# Side-chain replacements in a minibinder against a rhodanese-like protein

The target is a rhodanese-like domain-containing protein from Alteribacter.

Target sequence: MLEILLVLTAATIAGRFLYRRYMPLFRVSCVSMDTLMTKKDARILDIRDYQTVHTAPVEGAVNIPMPYMYRQYMEAGTEPVYLVASDMVDVHLAARFLKKRGIQVKGFSIKNSTYVCRQQTQEV

Starting binder sequence: SLLIKLLEIIREAFEIVVEEFKEKLKQYIEAIKEILEEAKKNPGKGPEEVEKEIKQILGLAKDLFFDRFVDVFFELLLKAL

Here is the predicted structure of the unmutated complex.
Amino acid sequence: MLEILLVLTAATIAGRFLYRRYMPLFRVSCVSMDTLMTKKDARILDIRDYQTVHTAPVEGAVNIPMPYMYRQYMEAGTEPVYLVASDMVDVHLAARFLKKRGIQVKGFSIKNSTYVCRQQTQEV
Amino acid sequence: SLLIKLLEIIREAFEIVVEEFKEKLKQYIEAIKEILEEAKKNPGKGPEEVEKEIKQILGLAKDLFFDRFVDVFFELLLKAL
């Protein structure tokens, strides 16, 4: 009986995290950097760290590294945003954070040559 | 037994996520250090405000870890099936 309770507890925890993982990106599209720069209906929010952005800035983007998001997210305003990130882990976290606060995330772009849109769940 | 297999998958997922998380942790620690330095410069900032800000950063770090952990866990679980 104890083993059954442990399995049920683990399944509940996993189900909660699956929901939190997939819901923030359910309607968030991956776009190329070139396509992202043509988008005028949203702000560009770069969530990479300060050093990375300093060496490879994205024109017109507001840079708010993920650890500082709690303090600085209002600098992006309340308008819809496109995310520029180094990896999908930060995209998932940022999307959940911003959607919880009522900010629409319309899409994202990974500034990393190993990522291709619609392959974020690729075989790893 | 099934419990032993699940524990092995949990351990492997934990190890993989810890390795990935090490690179991210530096950014979160730096943010916490900045908060602490600000508190030293501004003694009027109460300990409750500092604790709240640190909890927000730790909350983000915890969410990042568990999101990735669940992801890796299910990948390993499906692979085991």

All structures and outcomes here are computed predictions, and none is a measurement of binding.

## 1. Y28->V, E38->G, F74->P

In the Y28->V, E38->G, F74->P variant, predicted binding is far weaker than in the parent sequence, the best design so far. The parent's Y28 rests on target P67, its E38 forms a salt bridge with target R71, and its F74 lies against target A14. The variant cannot be placed reliably. Lost contacts may be responsible, as may putting glycine and proline into helices.

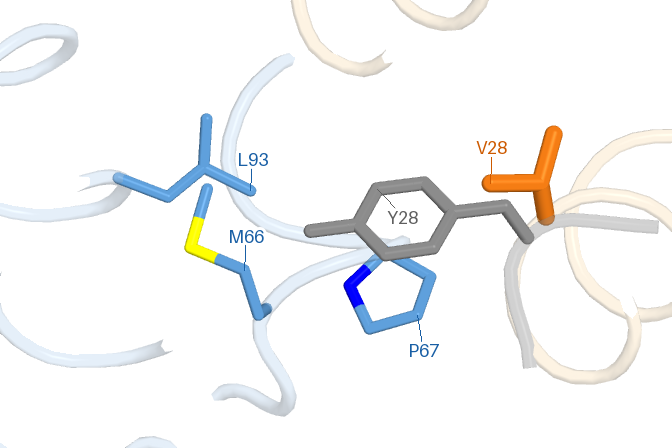
Y28->V near target M66, P67 and L93, with the old side chain gray, the new one orange and target residues blue. In every panel, a dashed line is a polar contact in that particular model; the description keeps to bonds found in a majority of the models.

## 2. L60->G, L64->I, F74->R

According to the prediction, the L60->G, L64->I, F74->R variant binds far worse than the parent sequence. Binder L60 and L64 originally cover a hydrophobic patch of target M66, V89, L93 and F97. No dependable complex emerges, plausibly because glycine leaves part of that patch bare, although the other replacements may contribute.

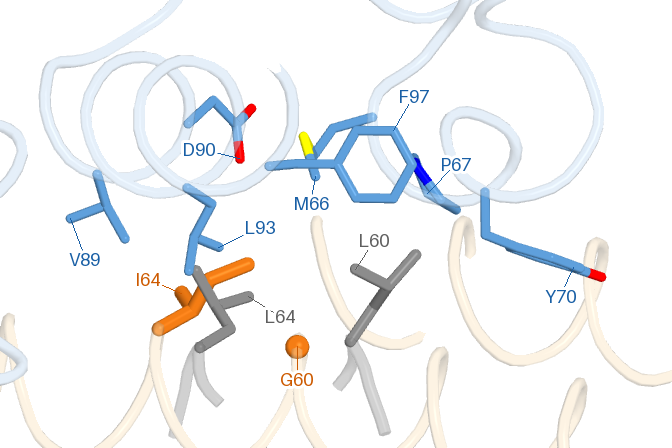
L64->I and L60->G beside target M66, V89, L93 and F97.

## 3. E38->V, E53->K, F66->I

The E38->V, E53->K, F66->I variant is expected to bind far worse. In the parent sequence, E38 and E53 pair with target R71, while F66 leans on target F17. The variant's placement is uncertain, but removing these acids and putting lysine near an arginine is probably unfavorable.

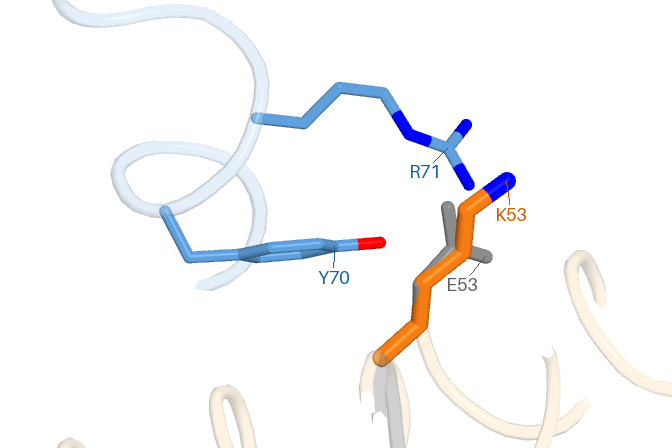
E53->K, laid onto the parent's pose, near target Y70 and R71.

## 4. K24->Q, E53->K, Q56->M

Together, K24->Q, E53->K and Q56->M greatly weaken predicted binding. The binder gives up the lysine that pairs with target D87 and D90, again reverses a charge facing target R71, and alters a contact with target Y70. With no trustworthy pose, poorer charge matching is only a likely explanation.

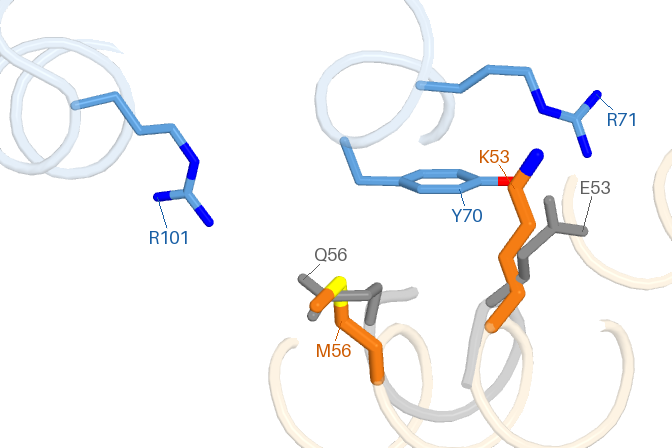
E53->K and Q56->M, laid onto the parent's pose, near target Y70, R71 and R101.

## 5. K52->E

The K52->E form of the binder is predicted to grip the target about as tightly as the parent sequence. Binder K52 has no consistent partner, and the glutamate only grazes target Y70. Binder I35 gains packing against target R71, while binder I57 and D71 lose theirs. The replacement is not kept.

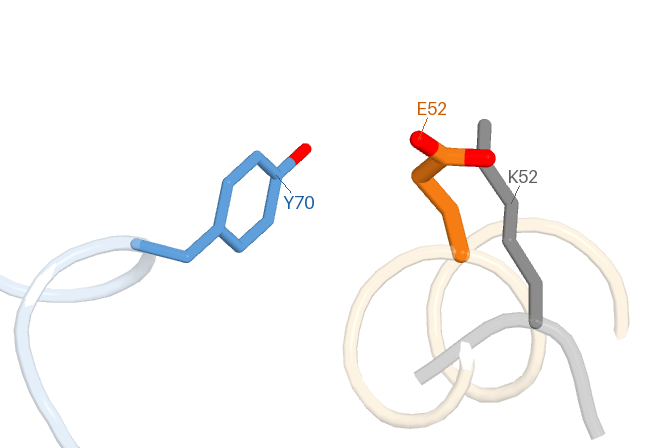
K52->E beside target Y70.

## 6. L60->V, D63->Y, F66->W

L60->V, D63->Y and F66->W: a far worse binder in the prediction. Valine shortens the side chain covering target M66, L93 and F97, tyrosine removes the charge paired with target R20, and tryptophan adds bulk by target F17. Any of these could explain why no convincing pose is found. The starting design remains the parent sequence.

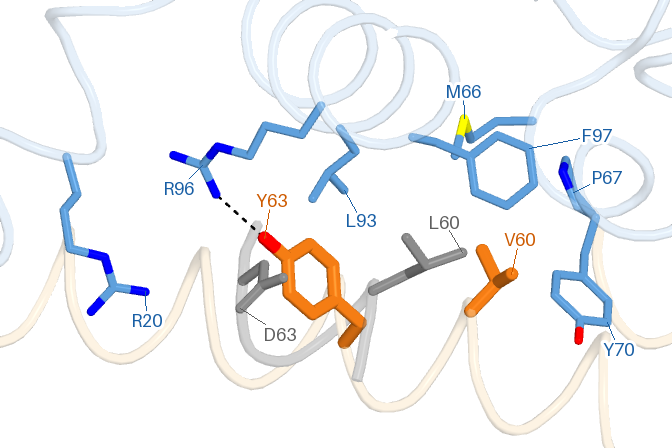
L60->V and D63->Y near target R20, M66, L93 and F97.

## 7. E30->P, I57->T, D67->E

In the E30->P, I57->T, D67->E variant, the modelled bond with the target is stronger than in the parent sequence. Binder D67 pairs with target R96, whereas the longer E67 pairs with target R21 and both packs against and hydrogen-bonds to target H92. Binder position 30 still only brushes target Y68, and T57 touches target Y70 more lightly than isoleucine does.

Elsewhere, binder A31 gains packing against target P67, and binder E34 and I35 engage target R71. Binder E34 loses its hydrogen bond to target Y68, and D71 lets go of target R21. Glutamate's reach may help, but its effect is not isolated. All three replacements carry forward.

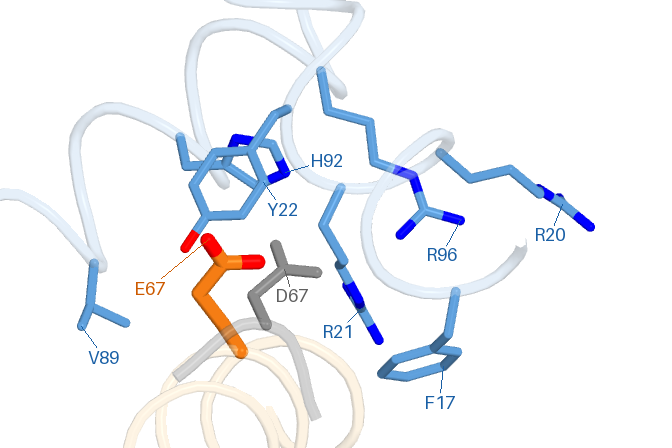
D67->E among target R20, R21, H92 and R96.

## 8. Q27->P, K52->E, F74->M

The prediction has the Q27->P, K52->E, F74->M variant binding worse than the parent sequence. Proline loses the hydrogen bond from binder Q27 to target D49. Binder K52, which now rests on target Y70, gives way to a glutamate that hardly reaches it, and methionine drops the contact with target A14. These small losses may add up.

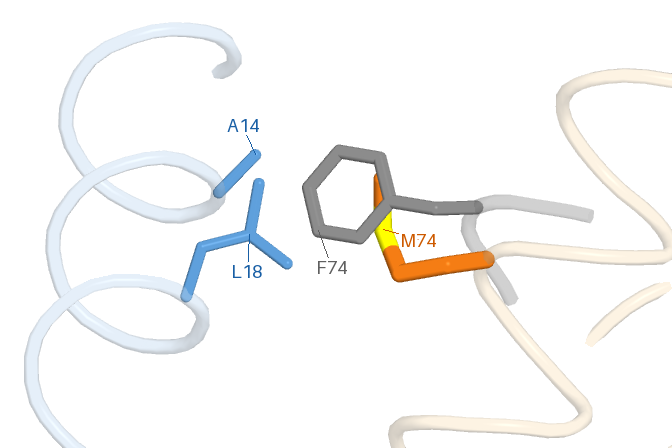
F74->M near target A14 and L18.

## 9. L2->A, F66->M, F74->W

The L2->A, F66->M, F74->W variant probably binds about equally, going by the prediction. Binder position 2 has no stable contact either way. Position 66 trades a faint touch on target R21 for one on R16, and W74 only skims target I13 and A14. These sites seem peripheral here, and the parent sequence stays.

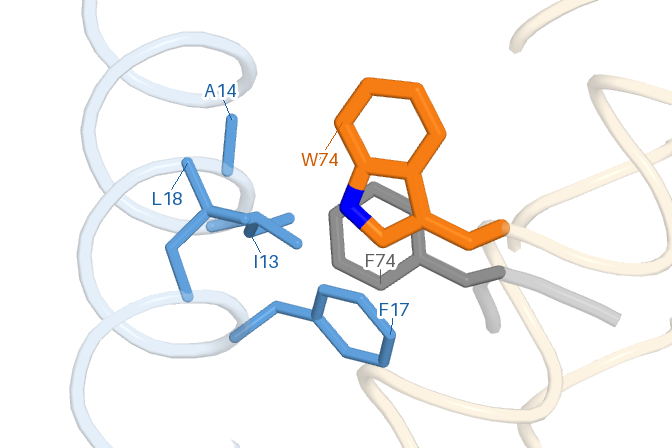
F74->W near target I13, A14, F17 and L18.

## 10. E53->A, Q56->F, F74->W

Combining E53->A, Q56->F and F74->W sharply weakens computed binding. The parent's E53 and Q56 lie against target Y70, with E53 salt-bridged to target R71 and Q56 hydrogen-bonded to target R101. The variant has no reliable pose. Since F74->W is tolerated in variant 9, losing those polar side chains is the likelier cause.

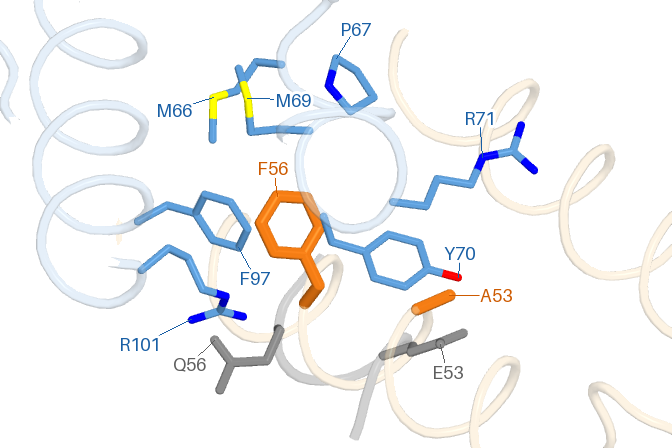
Q56->F and E53->A near target Y70, R71 and R101.

## 11. L64->W

The L64->W form of the binder is predicted to grip the target more tightly. Tryptophan keeps leucine's packing against target V89 and L93 and adds a hydrogen bond to target D87. Its ring NH appears to suit a hydrophobic patch with an acidic edge. Binder A31 also gains a backbone hydrogen bond to target Y68, while binder E53 loses packing on target Y70 and R71. W64 joins the parent sequence.

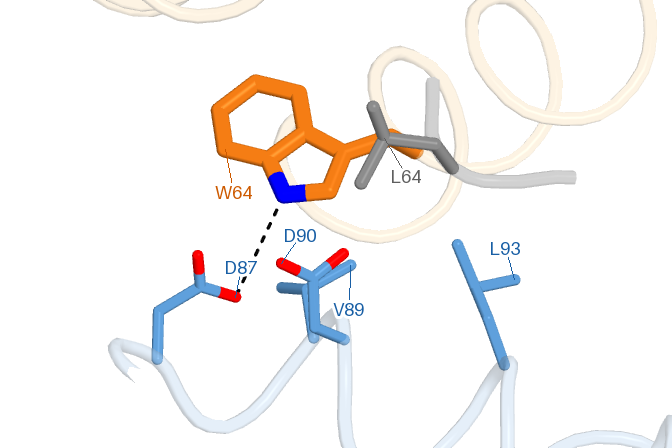
L64->W beside target D87, V89, D90 and L93.

## 12. E34->D

E34->D: essentially no change in predicted binding. The shorter acid exchanges a salt bridge with target R71 for packing and a hydrogen bond with target Y68. The trade looks even, and the binder keeps E34.

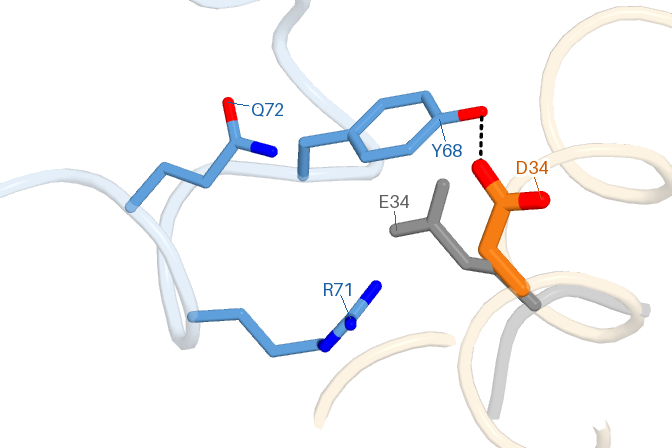
E34->D near target Y68, R71 and Q72.

## 13. E53->G, Q56->I, D63->F

In the E53->G, Q56->I, D63->F variant, computed binding is weaker than in the parent sequence. Local contacts do not explain this well: isoleucine still meets target Y70, and phenylalanine packs more fully on target L93. However, binder A31 loses its hydrogen bond to target Y68 and binder L60 leaves target Y70, perhaps because glycine loosens the second helix.

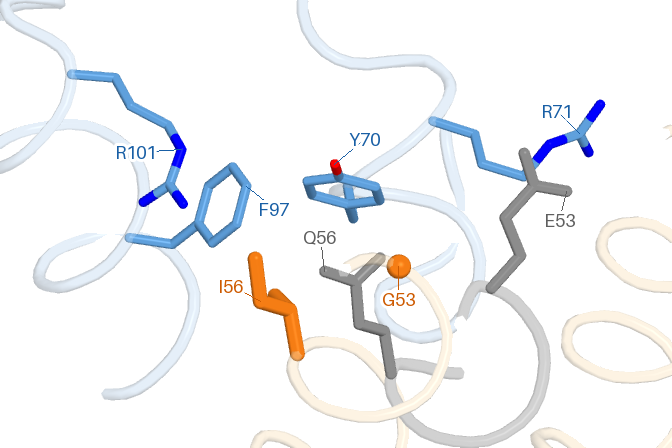
Q56->I and E53->G near target Y70, R71, F97 and R101.

## 14. Y28->L, E34->P, E67->I

According to the prediction, the Y28->L, E34->P, E67->I variant binds far worse than the parent sequence. Leucine scarcely reaches target P67, and proline cannot pair with target R71. Isoleucine settles against target V89, H92 and L93 but forfeits the salt bridges to target R21 and R96. The binder shifts, and its A31 and W64 lose their hydrogen bonds. New salt bridges from binder E53 and D63 apparently fail to compensate.

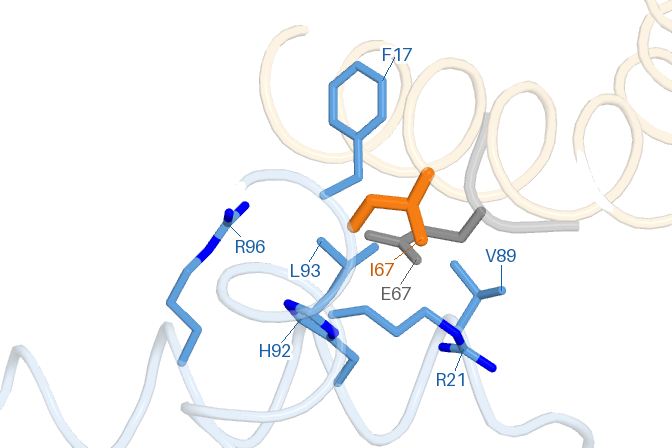
E67->I among target R21, V89, H92, L93 and R96.

## 15. Q27->L

The Q27->L variant is expected to bind about as well as the parent sequence. Leucine lies against target D49, as glutamine does. Binder E53 regains packing on target Y70 and R71, possibly offsetting the lost hydrogen bond between binder W64 and target D87. Q27 is retained.

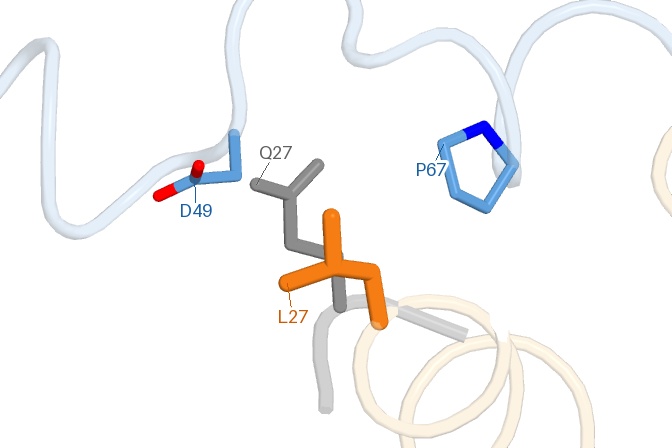
Q27->L beside target D49 and P67.

## 16. Q27->N, P30->V, L60->R

Together, Q27->N, P30->V and L60->R weaken modelled binding. Asparagine hydrogen-bonds to target D49, and valine stays at the fringe of target Y68. Arginine keeps contact with target M66 but loses Y70, and the hydrogen bonds from binder A31 and W64 disappear. A charge in this hydrophobic patch is a plausible cause, though it is not tested alone.

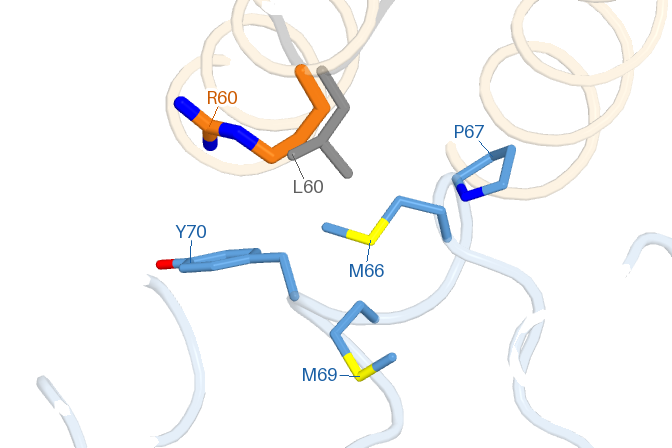
L60->R near target M66, P67, M69 and Y70.

## 17. L60->F, D63->E, F74->M

The L60->F, D63->E, F74->M form of the binder grips the target more tightly in the prediction. Phenylalanine holds target M66 and Y70 and extends to F97. Where binder D63 merely brushes target L93, E63 packs against it and forms salt bridges with target R20 and R96. Binder position 74 has no lasting contact before or after, so the larger ring and longer acid are the likelier contributors. All three replacements enter the parent sequence.

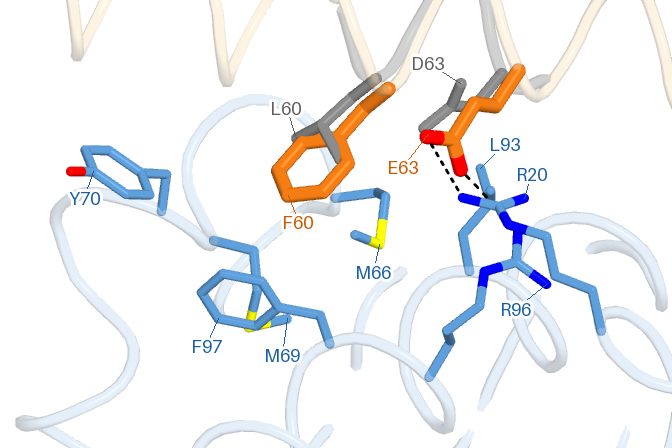
L60->F and D63->E among target R20, M66, Y70, L93, R96 and F97.

## 18. Q27->P, E34->D, L76->K

Q27->P, E34->D and L76->K: no appreciable change in computed binding. Proline preserves packing on target D49, and binder position 76 stays out of steady contact. Aspartate gives up links to target R71 and Q72 but hydrogen-bonds to target Y68, much as in variant 12. None is kept.

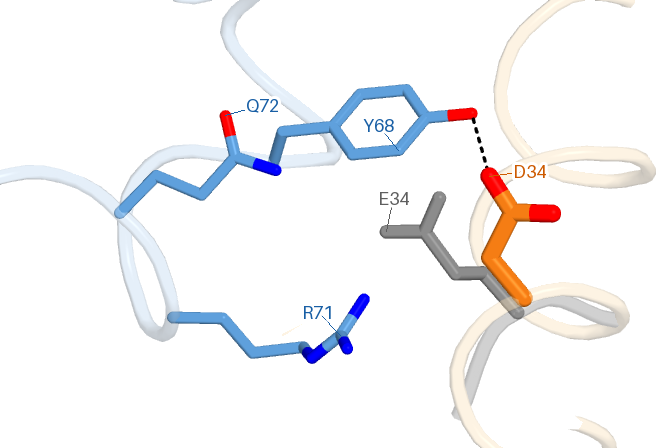
E34->D beside target Y68, R71 and Q72.

## 19. Q27->P

In the Q27->P variant, predicted binding is about as strong as in the parent sequence. Proline keeps the contact with target D49 and adds packing on target P67, which may balance its usual cost to a helix. The parent sequence is unchanged.

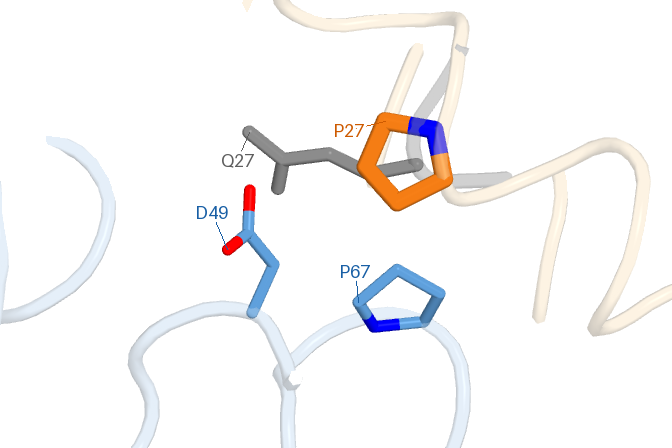
Q27->P beside target D49 and P67.

## What the target wants from a binder

The best design is variant 17, predicted to bind far better than the start, with a confidently modelled interface. It carries E30->P, I57->T, L60->F, D63->E, L64->W, D67->E and F74->M.

Final sequence: SLLIKLLEIIREAFEIVVEEFKEKLKQYIPAIKEILEEAKKNPGKGPEEVEKEIKQTLGFAKEWFFERFVDVFMELLLKAL

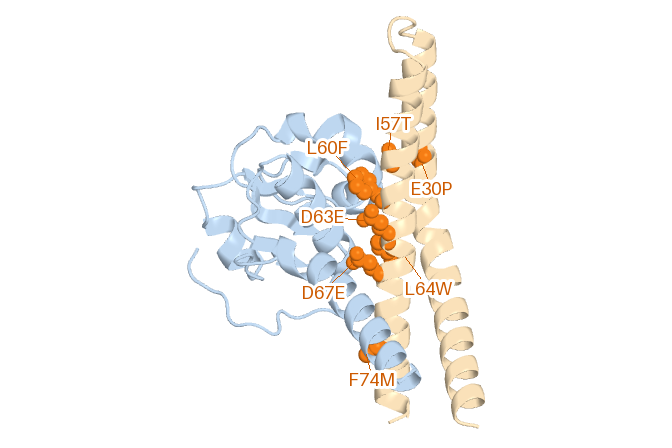
The final complex, with the target pale blue, the binder pale orange and side chains that differ from the start as orange spheres.

The predictions favor an aromatic center flanked by acids. Binder F60 covers target M66, Y70 and F97, while binder W64 covers target V89 and L93 and hydrogen-bonds to D87. Only L64->W shows a benefit in isolation. Glutamates at binder positions 63 and 67 reach the cluster of target R20, R21 and R96, and those at 34, 38 and 53 surround target R71, although aspartate also serves at 34. Binder K24 pairs with target D87 and D90, and binder Y28 and A31 sit against the target's P67 and Y68 stretch.

Binder position 27 tolerates leucine or proline, and position 74 ends without a steady contact. The predictions disfavor combinations that put a small or charged residue at binder position 60, remove the acid at 38, 53, 63 or 67, or replace K24 or Y28.